# Side-chain swaps in a minibinder against a death effector domain

The target is the death effector domain (DED) of the CASP8 and FADD-like apoptosis regulator from Pongo abelii.

Target sequence: DYRVLMAEIGEDLDKSDVSSLIFLMKDYMGRGKISKEKSFLDLVVELEKLNLVAPDQLDLLEKCLKNIHRIDLKTKIQK

Starting minibinder: SPSEAEILRDFRKYEAKADAILKEVEALPRLTIREAKKIEAKLADVLDEVFNDPTLPDDVKEDAVDVLQKVFNLAMKKSAQ

The two are predicted to dock like this:
């Protein structure tokens, strides 16, 4: 279940992981989206609005998780 | 509401913190994964300070994040492939 998978990934990310994801994803989200702390699920929703993430389009998330050294979570998405 | 001088003072503080981290990254031709994680943790701490700073209006917070972004991007570039 896509929604459950996103929630499980969010539960496993620590604060530093989320911070690094904000930096990686900032170029896609535009200004005005960083004025408050964002959860992982908030980031996913913003990327969904931009058509960069969908249940059948997870390659951006996989790349980001690999880049922050969370291969375990990248692998979880691939299953 | 905070004065322009107070806003600038806080922004310069974050600029200085970012510059200190930048110097750490610049000192190494490459970063190991462990070194990159350490840099990322330092950047996360400063980002948290920026988000929680009541002195900074939102547009200035975004400017501070842009400064941190440059350091993050260099660190990612220098980390192991």
């Amino acid at each position: 279940d896509y929604r459950v998978l996103m929630a499980e990934i969010g539960e496993d990310l620590d604060k530093s992981d989320v911070s690094s994801l904000i930096f990686l994803m900032k170029d896609y989200m535009g200004r005005g989206k960083i004025s408050k702390e964002k959860s992982f699920l908030d980031l996913v929703v913003e990327l969904e609005k931009l058509n960069l993430v969908a249940p059948d389009q997870l390659d951006l998330l996989e790349k980001c998780l690999k880049n922050i050294h969370r291969i375990d979570l990248k692998t979880k998405i691939q299953k | 509401s905070p004065s322009e001088a107070e806003i600038l003072r806080d922004f310069r503080k974050y600029e200085a913190k970012a510059d200190a981290i930048l110097k750490e990254v610049e000192a190494l031709p490459r970063l190991t994964i462990r070194e990159a994680k350490k840099i990322e943790a330092k950047l996360a701490d400063v980002l948290d300070e920026v988000f929680n700073d009541p002195t900074l209006p939102d547009d200035v917070k975004e400017d501070a994040v842009d400064v941190l972004q440059k350091v993050f991007n260099l660190a990612m570039k220098k980390s192991a492939q």

However plausible they look, the structures and binding effects described here are computed, not measured.

## Variant 1

What do Leu43→Met, Glu62→Tyr and Gln69→Leu do to the starting binder, the first template?

Predicted binding is greatly reduced. In the template, Leu43 grazes the target's Phe23, Glu62 forms a salt bridge with its Arg31, and Gln69 hydrogen-bonds to its Phe23 backbone. The variant cannot be placed reliably, and no single swap can be blamed.

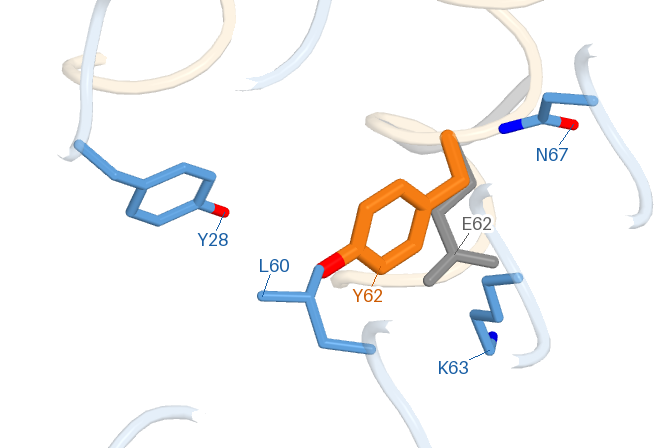
Glu62→Tyr, old binder overlaid on the new pose, with the old side chain gray, the new orange, and target Tyr28, Leu60, Lys63 and Asn67 blue. These views use one predicted model apiece and draw its polar contacts as dashes; the text goes by what most predictions agree on, which may be fewer bonds.

## Variant 2

How does Val65→Gln in helix 3 fare?

It slightly underperforms in silico. Valine rests against the target's Lys26 and Ile34, whereas glutamine keeps only Lys26. A polar amide probably suits the nonpolar isoleucine less well.

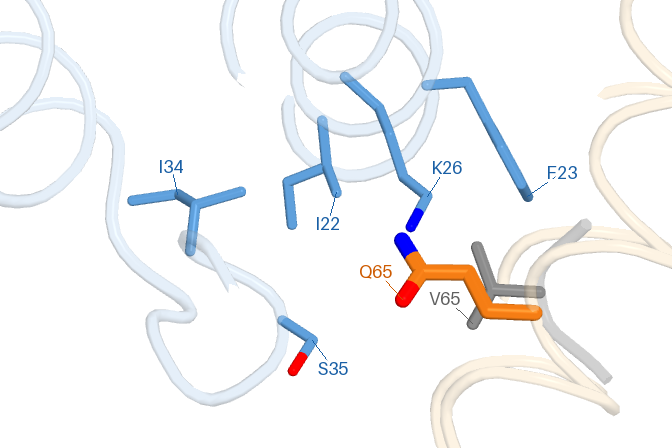
Val65→Gln beside target Phe23, Lys26 and Ile34.

## Variant 3

What follows from Glu40→Met, Phe51→Trp and Met76→Leu?

Predicted binding is essentially unchanged, so the template stays. Met40 gives up a hydrogen bond to target Ser20. Trp51 trades target Ile34 and Glu37 for Ile22 and Ser35, while Leu76 settles against target Leu24 and Asn67. Gains and losses may cancel.

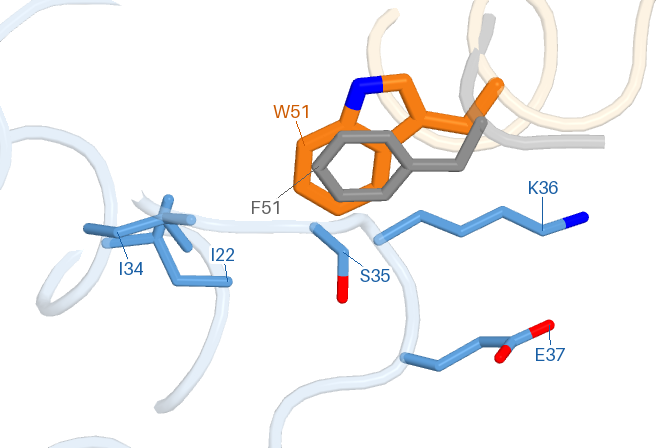
Phe51→Trp among target Ile22, Ile34, Ser35, Lys36 and Glu37.

## Variant 4

Does Asp48→Glu in helix 2 make a difference?

The variant comes out ahead in the prediction. Aspartate touches the target's Lys15 but lies near its negatively charged Glu37. Glutamate, one carbon longer, forms a salt bridge with that lysine and probably eases the repulsion. Glu48 joins the template.

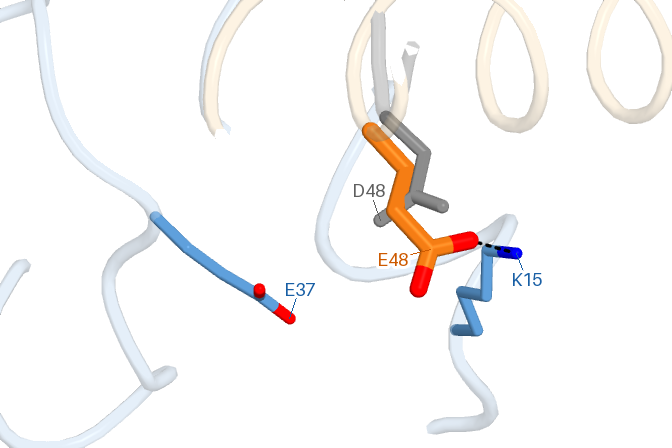
Asp48→Glu with target Lys15 and Glu37.

## Variant 5

What happens with Phe11→Tyr in helix 1 and Ala80→Asn in helix 3?

Predicted binding is improved, and both swaps are kept. Unlike alanine, Asn80 reaches the target's Asn67 and hydrogen-bonds to its backbone. Neither residue at binder position 11 makes lasting target contact, so Asn80 is the likelier contributor, though it is not tested alone.

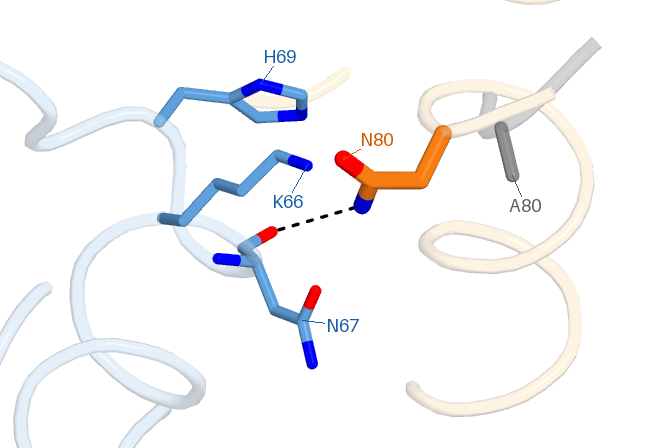
Ala80→Asn near target Lys66, Asn67 and His69.

## Variant 6

Where do Leu47→Val, Phe72→Ile and Asn80→Ser leave the design?

It falls far behind in the prediction, with no dependable binding arrangement. The template's Leu47 and Phe72 both press against target Phe23, and its Asn80 holds target Asn67. The smaller replacements may fall short of these partners, and valine and isoleucine are less suited to helices than leucine.

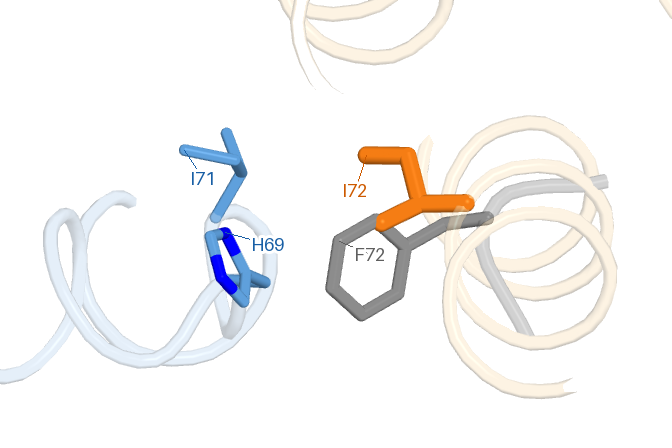
Phe72→Ile near target His69 and Ile71, with the old binder overlaid on the new pose.

## Variant 7

What is the effect of Leu68→Phe in helix 3?

The variant underperforms badly in silico. Leucine fits against the target's Phe23, but with phenylalanine the binder's placement becomes uncertain. The larger ring may be hard to accommodate in this template.

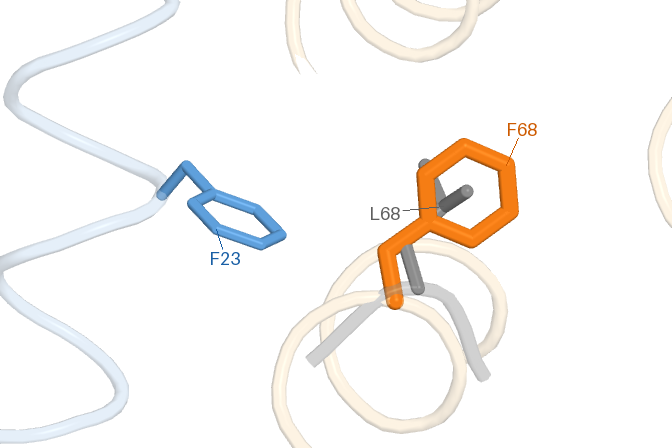
Leu68→Phe and target Phe23, with the old binder superimposed on the new pose.

## Variant 8

How does the design respond to Ala44→Asp in helix 2?

Predicted binding drops sharply, and no trustworthy complex emerges. Alanine sits against the target's Ser16, where a larger, charged group is probably costly to bury.

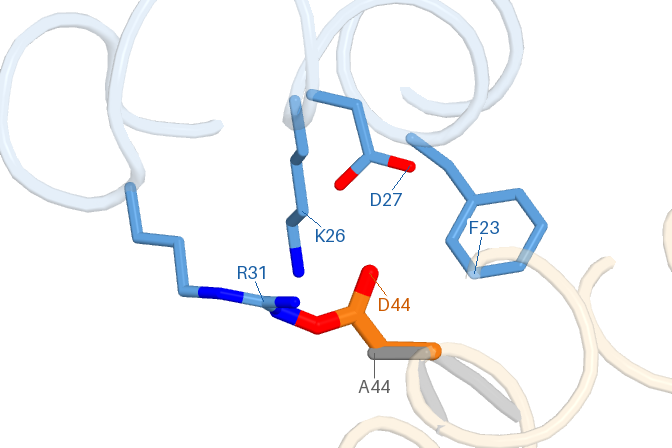
Ala44→Asp near target Phe23, Lys26, Asp27 and Arg31, with the old binder overlaid on the new pose.

## Variant 9

What if Ala36→His, Ala44→Ser and Leu68→Phe are combined?

The combination comes out behind in the prediction. His36 and Ser44 add hydrogen bonds to target His69 and Ser19, respectively. Phe68 still meets target Phe23, but the binder's Leu43 loses that contact. A ring can therefore fit at position 68, perhaps at the expense of neighboring packing.

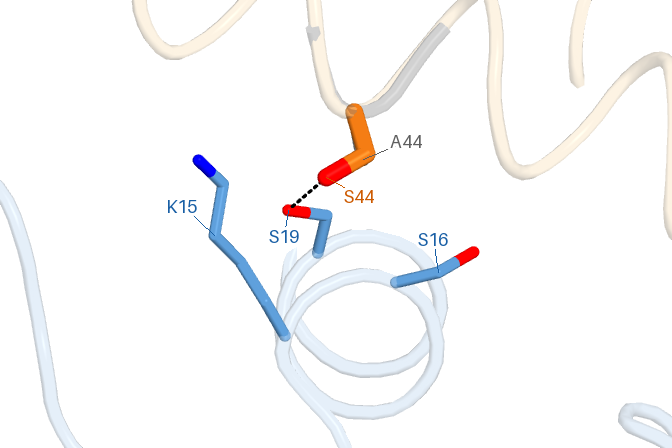
Ala44→Ser beside target Lys15, Ser16 and Ser19.

## Variant 10

How do Leu43→Tyr, Glu62→Asp and Phe72→Tyr compare with the template?

They underperform by a wide margin in silico. The template's Leu43 and Phe72 cover target Phe23, and its Glu62 lies against target Arg31. Hydroxyl groups may suit the nonpolar patch poorly, but without a credible pose the cause stays open.

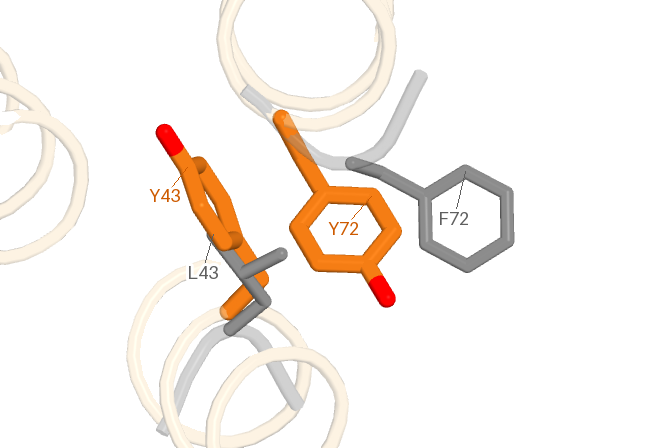
Phe72→Tyr and Leu43→Tyr, old binder overlaid on the new pose, with no target residue near enough to draw.

## Variant 11

What does Asp59→Tyr in helix 3 do?

Predicted binding is much reduced. A backbone hydrogen bond with target Arg31 gives way to a glancing contact, and the binder's Glu40 and Asp45 lose their bonds to target Ser20 and Lys15. Negative charge near the arginine probably matters.

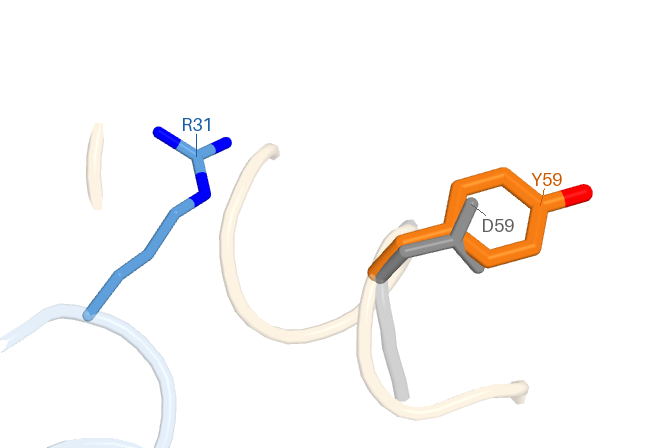
Asp59→Tyr next to target Arg31.

## Variant 12

What comes of Phe51→Tyr, Glu62→Ser and Asp66→Tyr?

The prediction puts this variant far behind. Tyr51 adds a backbone hydrogen bond with target Lys36, but Ser62 no longer reaches target Arg31, and Tyr66 forfeits salt bridges to target Lys26 and Arg31. Removing two acids from this basic patch is a plausible cause.

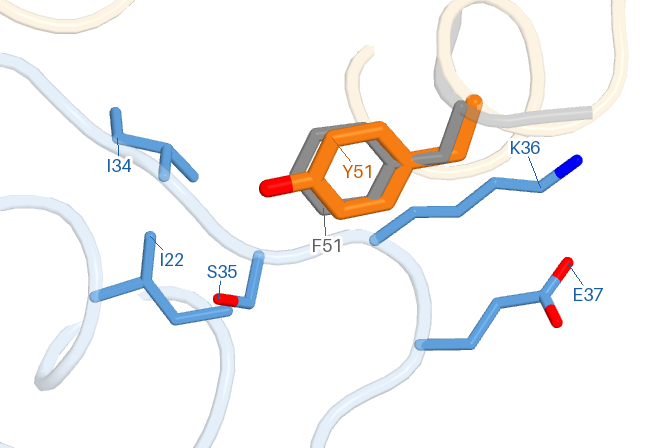
Phe51→Tyr among target Ile22, Ile34 and Lys36.

## Variant 13

How does helix 2 take Glu40→Leu, Leu47→Met and Glu48→Trp?

Predicted binding is reduced. Met47 adds contact with target Ile22, but Leu40 loses the hydrogen bond to target Ser20, and Trp48 abandons target Lys15 without finding another partner. The extra packing apparently cannot repay the lost polar bonds.

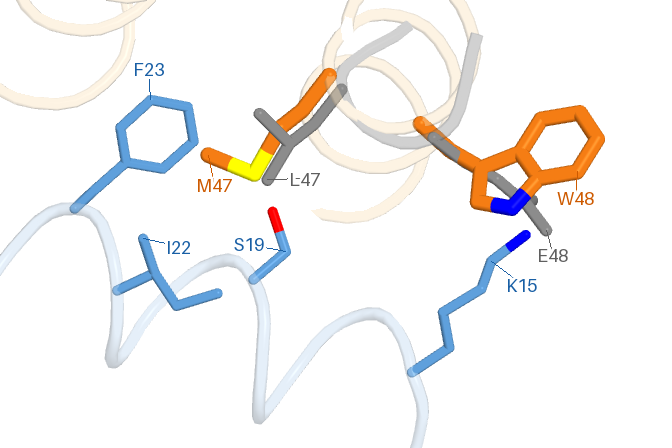
Leu47→Met and Glu48→Trp with target Lys15, Ser19, Ile22 and Phe23.

## Variant 14

What results from pairing Glu40→Ala with Glu62→Asp?

The pair strongly underperforms in silico. Ala40 loses the hydrogen bond to target Ser20, while Asp62 retains contact with target Arg31. Salt bridges from the binder's Lys37 and Asp45 also disappear, suggesting that helix 2 loosens, though neither swap is isolated.

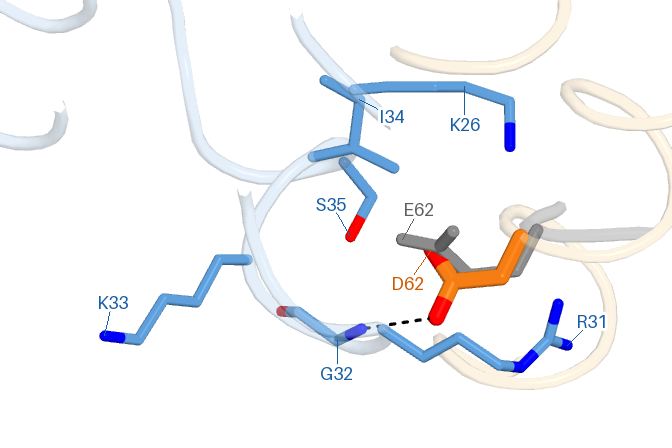
Glu62→Asp near target Arg31, Gly32 and Ile34.

## Variant 15

Where do Ala41→Ser, Lys61→Trp and Asp63→Gln rank?

They come out far behind in the prediction. Ser41, like alanine, only brushes target Ser16, and Trp61 gains contact with target Ile34, Ser35 and Lys36. However, both Gln63 and the binder's Asp66 now lack salt bridges to target Arg31, which may outweigh that gain.

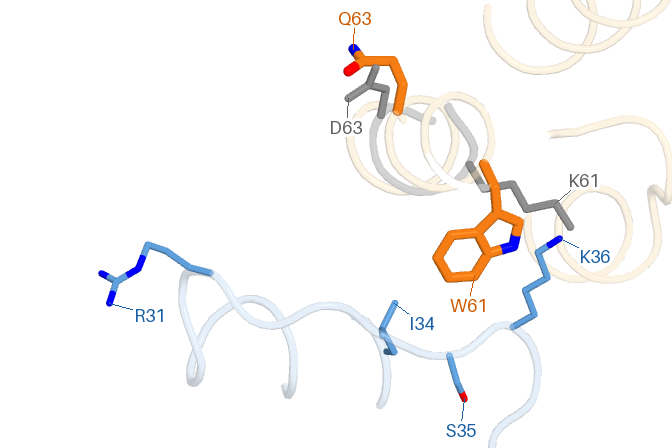
Lys61→Trp and Asp63→Gln with target Arg31, Ile34, Ser35 and Lys36.

## Variant 16

What happens with Ala36→Phe, Met76→Val and Asn80→Gln?

The variant outperforms the template in silico, and all three swaps are kept. Phe36 lies against the target's Ile68 and His69, where alanine hardly reached. Val76 skims target Asn67 as methionine did, and Gln80 maintains a hydrogen bond to that residue. The added aromatic packing may help, but its share cannot be separated.

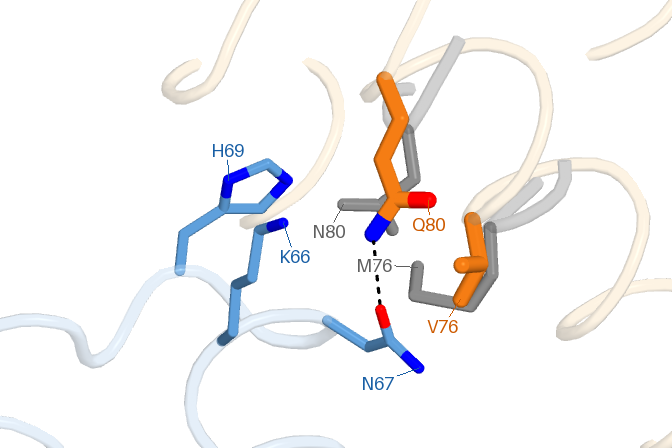
Asn80→Gln and Met76→Val beside target Lys66, Asn67 and His69.

## The resulting design

Variant 16 is the best overall and comes out far ahead of the start in the prediction. It carries Phe11→Tyr, Ala36→Phe, Asp48→Glu, Met76→Val and Ala80→Gln.

Final sequence: SPSEAEILRDYRKYEAKADAILKEVEALPRLTIREFKKIEAKLADVLEEVFNDPTLPDDVKEDAVDVLQKVFNLAVKKSQQ

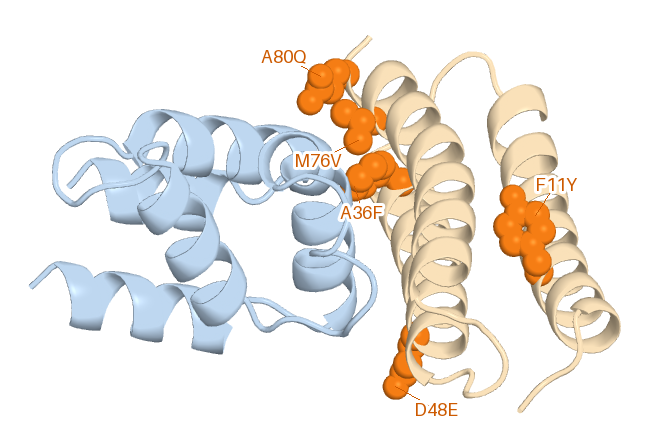
The final complex, with the target pale blue, the binder pale orange and side chains that differ from the start as orange spheres.

## What this target wants

The predictions favor a nonpolar center, with binder Leu43, Leu47, Val65, Leu68 and Phe72 around target Phe23, whose backbone bonds to binder Gln69. Complementary charges flank it. Binder acids at 59, 62, 63 and 66 face the target's Lys26 and Arg31 patch, binder Asp45 and Glu48 pair with target Lys15, and binder Lys37 pairs with target Asp14 and Asp17.

The favored binder also keeps Glu40 bonded to target Ser20, and offers an aromatic ring at 36 and an amide at 80 to the target's Asn67–His69 stretch. The predictions argue against charge at binder position 44, polarity at 65, extra bulk at 68, and trading the interface acids for large aromatic side chains.